Nanobody mutations against a bacterial SpoVT-AbrB domain-containing protein

The surface that the nanobody covers on this SpoVT-AbrB domain-containing protein consists of beta strands bordered by loops and helices, with charged, polar and hydrophobic side chains. All structures and binding changes here are computed by a model, not measured.

Target sequence: MKIRILGNSLRLRLSQSEVANLAEDMHVSDSINFGGRKLIYALQGADVESISAEYNGDIITVNVPESQIREWTASEQVGFDHRQKLTDNSYLNILVEKDFACLVPRKGEEDLFPNPQEGKHK

Starting nanobody: QVQLQESGGGLVQAGGSLRLSCAASGRIPKNFNYGWFRKAPGKEREFVAAIIGDVDTLYYADSVKGRFAFSRDNAKNTVYLQMNSLKPEDTAVYYCVATNEVPIWRVTRGSLTYWGQGTQVTVSS

Backbone model:
């Protein structure tokens, strides 16, 4: 699972197997190991009314209503976004997407979603 | 469906030790996390300890660090809480939780969150 942070914005991109795991388990996560400490980042379906993210105990968690996870994982929808209002009245931008392969084959893209432009050449 | 069965609770004198067990059965999810919570009379349920997935990462509440030790036996689908140097303040019903949800110390009622029935721990002065 890819994580991108740009300013006060968080983006997650999921491979095909990660989307399948999310549909089955309502959870997908990955980590970065720094040798004595790990950063964990997770996307999960939860009993919540709206999308939110938090950072607690070296864990970045994005919580999404379970119904929205079921709908998204069962569809061709690329992704979804949310603008979380924070306690200081600023916003955290959250984006969750399916991860698409490049048109030019690259190592490690075998589990990514087929590029939408690939079908236009056939 | 996961069923959790706690055992090992009881009455112990202050400074004593107990070992809690929690055995999981049923269809166990691939990335299952385990935790212990406790509830004392007149207090809200509080986090005690947890293990996340197949990683060896353990989390402890500050009140139990250095006294409690969490372990897991994957072959038996069982987790343990070794409680040493027990204090009267540790008196509570201890609940095992199993979930795909993280962080465990903020577990909500998710679709893959399961709770045991609880086991009473009583620490006399």
């Amino acid at each position: 699972m890819k994580i991108r942070i740009l300013g006060n914005s968080l983006r997650l991109r999921l491979s095909q197997s990660e989307v399948a795991n999310l549909a089955e388990d309502m959870h997908v996560s990955d980590s970065i190991n720094f040798g004595g400490r790990k950063l964990i980042y997770a996307l999960q379906g939860a009993d919540v009314e709206s999308i939110s993210a938090e950072y607690n105990g070296d864990i970045i968690t994005v919580n999404v209503p379970e119904s929205q996870i079921r709908e998204w994982t069962a569809s061709e929808q690329v992704g979804f976004d949310h603008r979380q209002k924070l306690t200081d009245n600023s916003y955290l931008n959250i984006l969750v997407e399916k991860d698409f392969a490049c048109l030019v084959p690259r190592k490690g893209e075998e589990d990514l979603f087929p590029n939408p432009q690939e079908g236009k050449h056939k | 469906q996961v069923q959790l069965q706690e055992s090992g609770g009881g009455l112990v004198q202050a400074g004593g030790s107990l070992r809690l067990s929690c055995a999981a059965s049923g269809r166990i999810p691939k990335n299952f996390n385990y935790g212990w919570f406790r509830k004392a009379p007149g207090k809200e349920r509080e986090f005690v300890a947890a293990i996340i997935g197949d990683v060896d990462t353990l989390y402890y509440a500050d009140s139990v660090k250095g006294r409690f030790a969490f372990s897991r036996d994957n072959a038996k689908n069982t987790v343990y809480l070794q409680m040493n140097s027990l204090k009267p303040e540790d008196t509570a019903v201890y609940y095992c939780v199993a979930t795909n949800e993280v962080p465990i110390w903020r577990v909500t009622r998710g679709s893959l969150t399961y709770w045991g029935q609880g086991t009473q721990v009583t620490v006399s002065s």

Numbering is sequential along each chain, not by an antibody scheme. Every mutation is in the binder, and each candidate is built on the running best, initially the starting nanobody.

The first candidate combines Arg109Glu, Gly110Asn and Ser111Tyr in CDR3. The starting nanobody has no reliable pose, so the old residues have no known partners. This candidate is predicted to come out probably behind the running best. It also lacks a reliable pose, leaving the cause open.

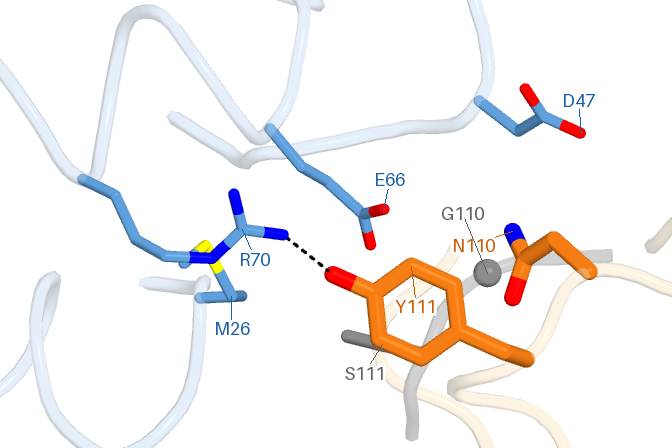
Ser111Tyr and Gly110Asn with target Met26, Asp47, Glu66 and Arg70; close-ups show old side chains in gray, new ones in orange and target residues in blue. In every panel, a dashed line is a polar contact in that particular model; the text follows the consensus of the predictions, so the two can differ.

Val102Arg and Leu112Pro replace two hydrophobic CDR3 residues, again without known partners. Introduced together, they impair predicted binding. The placement remains uncertain, so contacts offer no explanation.

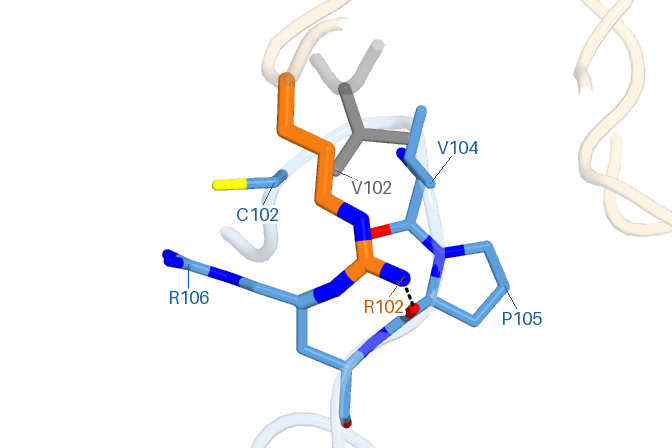
Val102Arg with target Cys102, Val104, Pro105 and Arg106, the old binder laid onto the new pose.

Glu101Lys and Ser111Arg add positive charge at CDR3 positions with no established contacts. The prediction is an improvement, making this the running best. A pose emerges in which Lys101 rests against target Gln44 and Arg111 hydrogen-bonds to the backbone of target Glu24. The added charge plausibly suits the target's acidic Glu24, Asp25 and Glu66, though neither mutation can be credited alone.

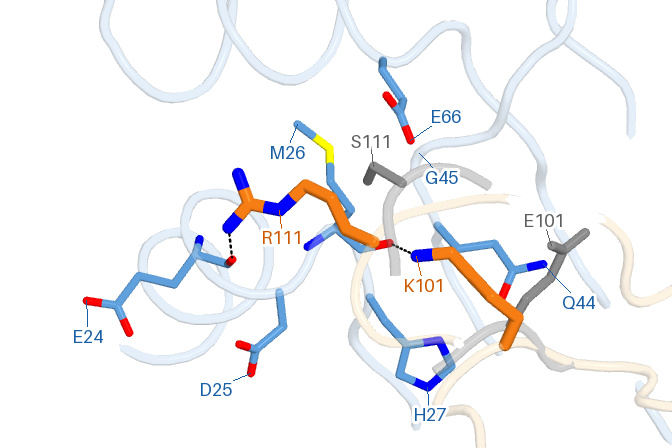
Glu101Lys and Ser111Arg with target Glu24, Asp25, Gln44 and Glu66.

Consider Pro103Lys, Gly110His and Leu112Asn in CDR3. Pro103 grazes target Glu54, Ile59 and Thr61, Gly110 has no steady partner, and Leu112 lies against target Asp25. Predicted affinity is lowered. The pose becomes uncertain, perhaps because leucine's packing or the loop shape allowed by proline and glycine is lost.

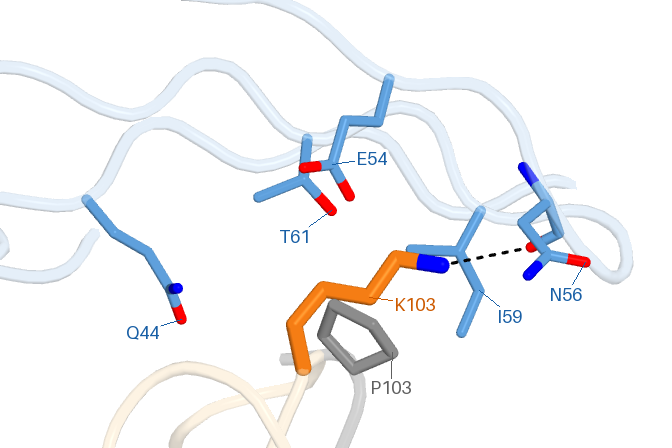
Pro103Lys with target Gln44, Glu54, Ile59 and Thr61.

The next candidate pairs Val55Trp in CDR2 with Asn100Lys in CDR3. Val55 leans on target Lys38, while Asn100 hydrogen-bonds to target His27 and the Asp25 backbone. The pair neither helps nor hurts predicted binding appreciably and is not kept. Trp55 spreads across target Ser29, Asp30, Ser31 and Ile40, while Lys100 keeps the backbone bond to His27 but loses the bond to Asp25. Gains and losses may cancel.

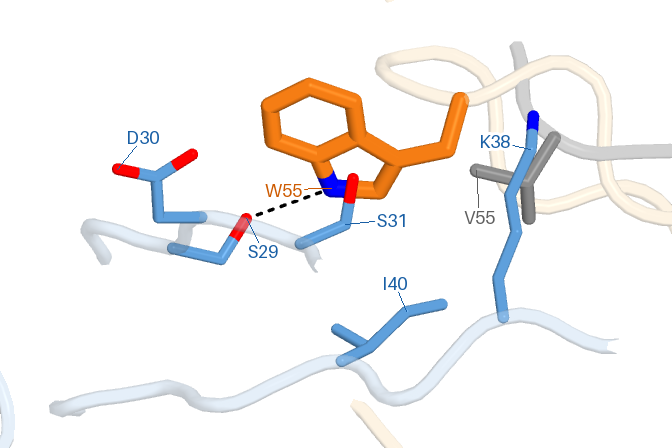
Val55Trp with target Ser29, Asp30, Ser31, Lys38 and Ile40.

Val55Asp and Asn100His alter the same residues, which touch target Lys38 and target Asp25 and His27, respectively. This variant is modelled to engage the target less strongly than the running best. No dependable pose remains; histidine may fit poorly at 100, or aspartate may miss valine's packing.

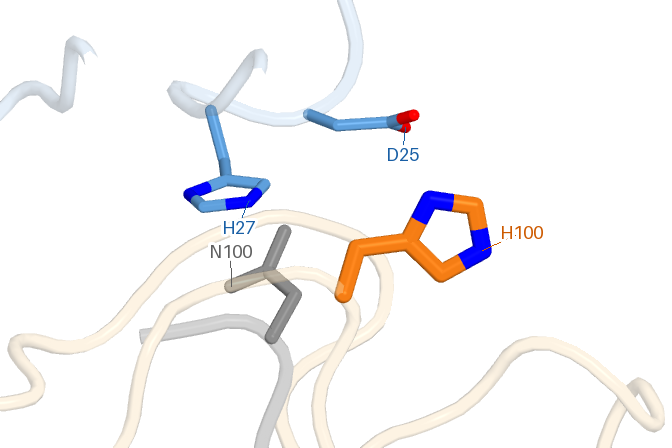
Asn100His with target Asp25 and His27.

Tyr59Ser in CDR2 comes with Arg109Tyr in CDR3. Tyr59 lies against target Gly57 and hydrogen-bonds to its backbone; Arg109 has no steady partner. If tested, the pair should bind far more weakly than the running best, according to the model. The pose is unresolved, and serine is probably too short to replace tyrosine's contacts.

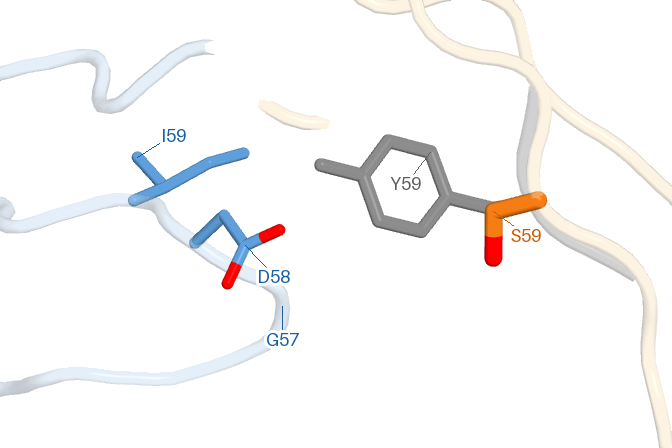
Tyr59Ser with target Gly57, Asp58 and Ile59, the variant laid onto the earlier pose.

Asp54Gln and Val55Ala in CDR2 accompany Pro103Asp in CDR3. Asp54 has no lasting contact, Val55 meets target Lys38, and Pro103 brushes target Glu54, Ile59 and Thr61. Together they greatly improve predicted binding and are carried forward. Gln54 hydrogen-bonds to target Ser29, bonds through its backbone to Lys38 and packs against Ile40, while Ala55 still touches Lys38. Asp103 hydrogen-bonds to target Gln44 and Asn63, whose amides suit a carboxylate. These bonds likely outweigh repulsion from nearby target Glu54, though the credit is shared.

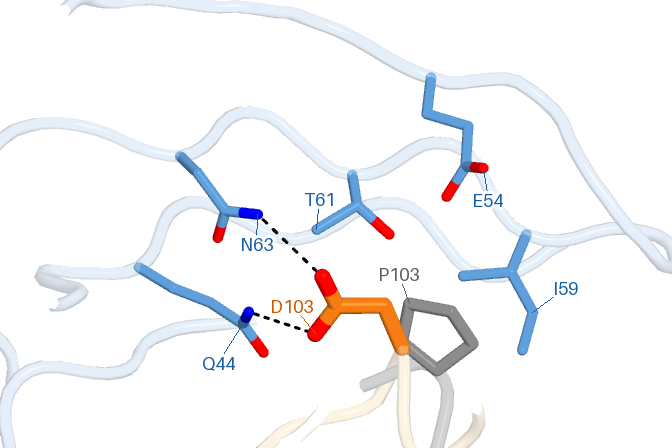
Pro103Asp with target Gln44, Glu54, Thr61 and Asn63.

Gly110Leu and Leu112Tyr enlarge CDR3 residues that skim target Glu66 and rest on target Asp25, respectively. The predicted result is a large impairment. The model cannot place this variant reliably, possibly because the bulk crowds the loop.

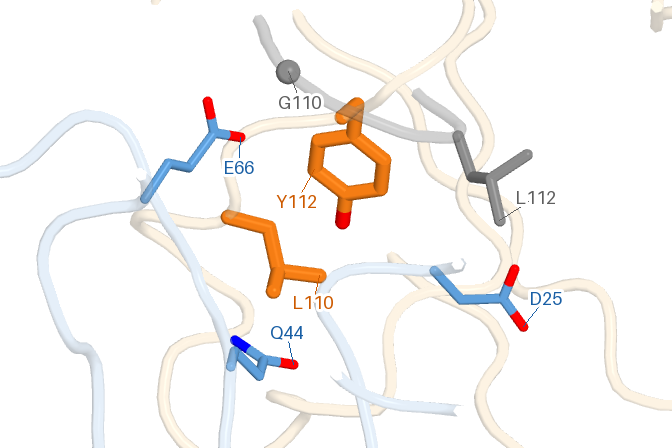
Leu112Tyr and Gly110Leu with target Asp25, Gln44 and Glu66, the variant laid onto the earlier pose.

Consider Lys101Gln with Asp103Ile. Both old residues meet target Gln44, and Asp103 also bonds to target Asn63. Predicted affinity is sharply lowered. The binder shifts, Gln101 hardly reaches Gln44, Ile103 settles on target Ile59, and binder Gln54 leaves target Lys38 and Ile40. Hydrophobic packing apparently cannot replace the polar contacts.

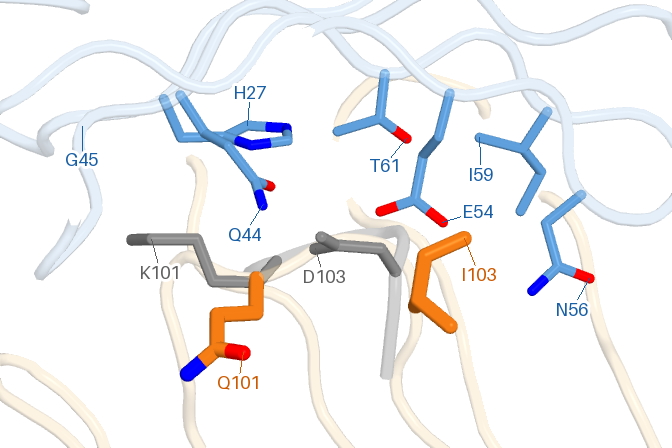
Asp103Ile and Lys101Gln with target Gln44, Glu54, Ile59 and Thr61.

Asp103Ile is next evaluated with Arg106Gln, also in CDR3. Asp103 bonds to target Gln44 and Asn63, and Arg106 forms a salt bridge with target Glu54. The pair badly hurts predicted binding. No trustworthy pose results, plausibly because both polar anchors are gone.

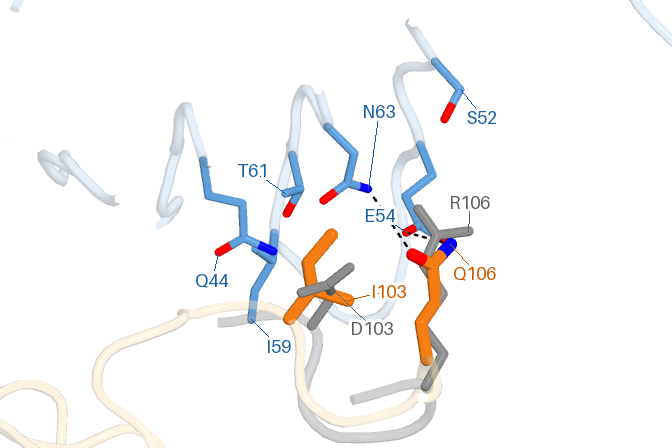
Asp103Ile and Arg106Gln with target Gln44, Glu54 and Asn63.

Another candidate carries Asp103Arg, Arg109Thr and Arg111Asn. Asp103 holds target Gln44 and Asn63, Arg109 grazes target Asp47, and Arg111 bonds to the target's Glu24 backbone while lying along Asp25 and Met26. It is predicted to engage the target far less strongly. Its placement is uncertain; arginine cannot accept aspartate's hydrogen bonds, and asparagine probably lacks the reach needed at 111.

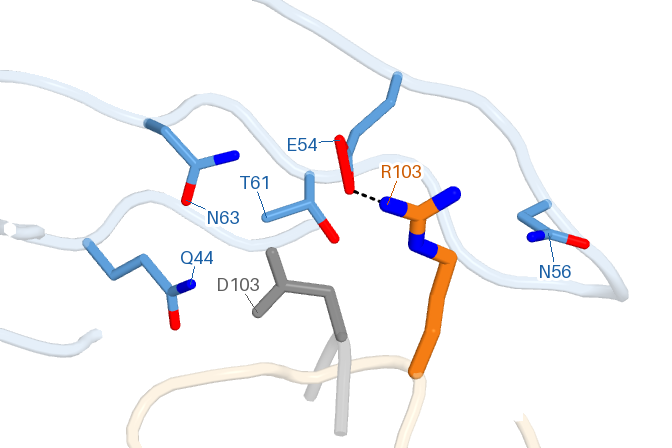
Asp103Arg with target Gln44, Glu54, Thr61 and Asn63.

Tyr59Ser returns with Asp103Leu. Tyr59 now covers target Gly57 and Ile59, and Asp103 bonds to target Gln44 and Asn63. The pair is expected to fall far behind the running best. The pose is no longer dependable, consistent with weakening the hold of both loops.

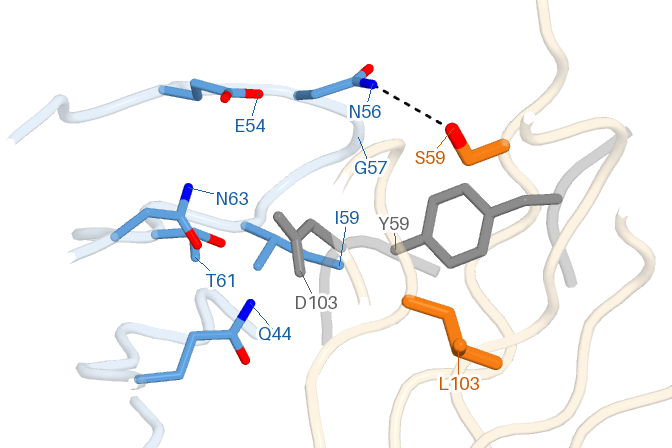
Asp103Leu and Tyr59Ser with target Gln44, Gly57, Ile59 and Asn63.

Tyr59Met and Val102Ile change two residues that share target Ile59. Tyr59 also bonds to the target's Gly57 backbone, while Val102 sits on target Ala42 and bonds through its backbone to Gln44. Introducing both greatly impairs predicted binding. No clear pose survives. Methionine lacks tyrosine's ring and hydroxyl, and isoleucine may overfill valine's space.

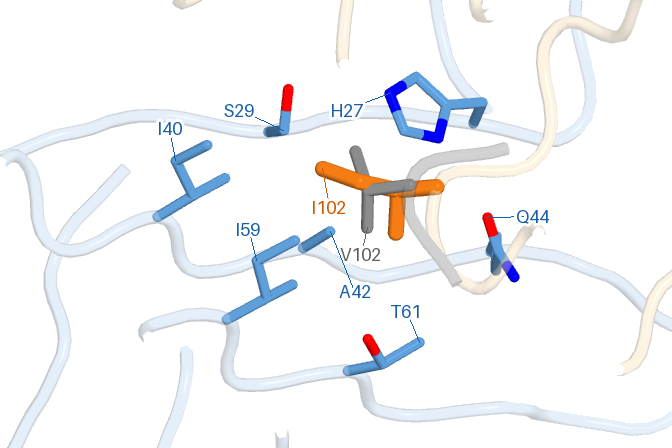
Val102Ile with target Ala42, Gln44, Ile59 and Thr61.

Asp103Thr, Arg109Lys and Gly110Ala replace the partner of target Gln44 and Asn63 and two residues that brush target Asp47 and Glu66. The prediction is an impairment. Thr103 keeps a bond to Gln44 and packing on target Thr61 but misses Asn63, and binder Trp105 loses its bond to target Glu54. Lys109 finds no steady partner, and Ala110 still grazes Glu66. Threonine seems only a partial substitute for aspartate.

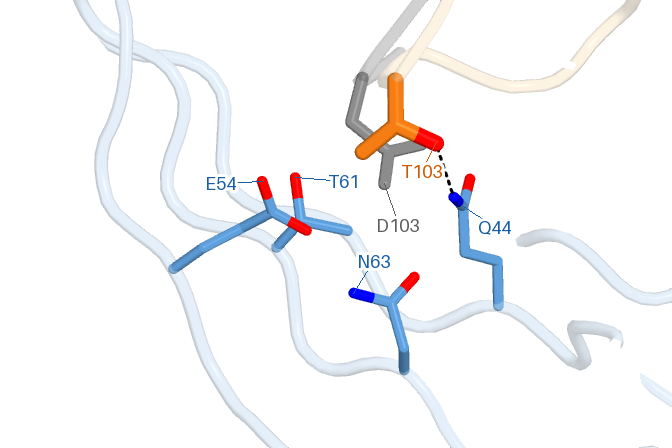
Asp103Thr with target Gln44, Glu54, Thr61 and Asn63.

Consider Gly53Val in CDR2 and Ile104Val in CDR3, where neither old residue steadily touches the target. Predicted affinity is raised, and this becomes the running best. Neither valine makes steady contact either. Binder Tyr59 trades its bond to the target's Gly57 backbone for one to Asn56, while binder Gln54 loses target Ser29 and Ala55 loses target Lys38. These contacts do not explain the gain, which may come from loop shape.

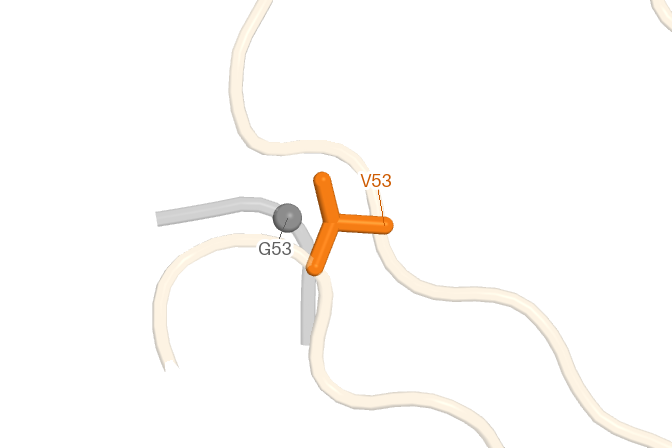
Gly53Val, with no target residue close enough to be drawn.

Asp103Val is evaluated with Arg111Ser. Asp103 bonds to target Gln44 and Asn63, and Arg111 spans target Glu24, Asp25, Met26 and Glu66. The pair hurts predicted binding. The binder shifts, leaving Val103 on target Ile59 and Ser111 bonded only to Glu66, while binder Gln54 loses target Lys38 and Ile40. Giving up two polar anchors probably lets it slide.

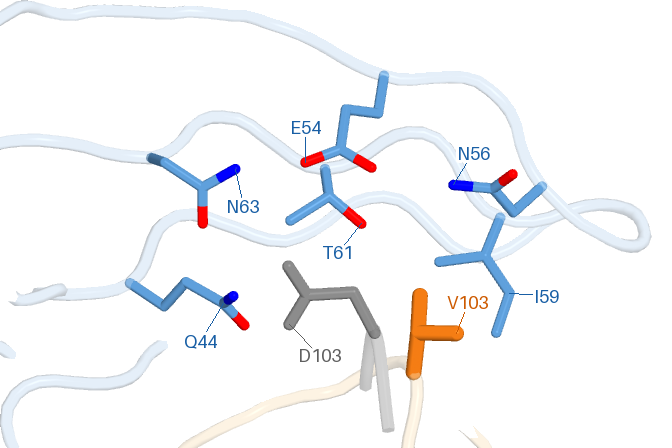
Asp103Val with target Gln44, Ile59, Thr61 and Asn63.

The overall best carries Gly53Val, Asp54Gln, Val55Ala, Glu101Lys, Pro103Asp, Ile104Val and Ser111Arg. It has a confidently modelled interface and is predicted to bind far better than the start.

Final nanobody: QVQLQESGGGLVQAGGSLRLSCAASGRIPKNFNYGWFRKAPGKEREFVAAIIVQADTLYYADSVKGRFAFSRDNAKNTVYLQMNSLKPEDTAVYYCVATNKVDVWRVTRGRLTYWGQGTQVTVSS

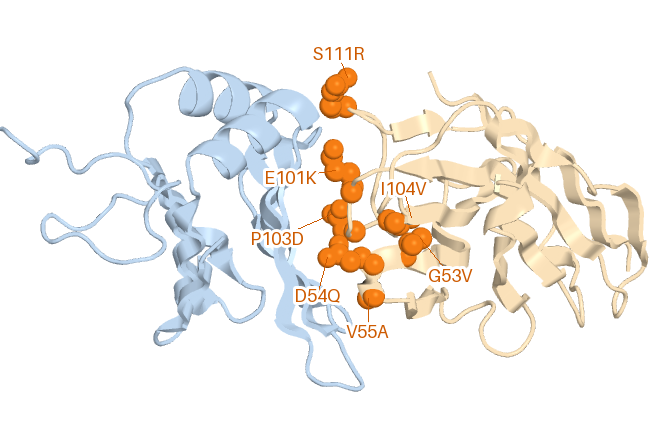
The final complex, with the target pale blue, the binder pale orange and side chains that differ from the start as orange spheres.

The predictions favor a binder that covers target Ile59 and surrounds it with polar contacts, although mutations always came in groups, so individual roles are inferred. In CDR3, position 103 favors a short hydrogen-bond acceptor, aspartate, for target Gln44 and Asn63. Val102 fits against target Ala42, Ile59 and Thr61, and Lys101 lies along Gln44. Trp105 and Arg106 engage target Glu54, Arg109 forms a salt bridge with target Asp47, and Asn100, the long Arg111 and Leu112 hold the target's Glu24 to His27 stretch. In CDR2, Tyr59 supplies a ring and hydroxyl for the target's Asn56 to Ile59 turn, Ile52 adds packing on Ile59, and Gln54 meets target Lys38 and Ile40.

The predictions disfavor hydrophobic or basic replacements at binder position 103, removing the ring at 59, shortening the arginines at 106 and 111, and adding bulk at 102, 110 or 112.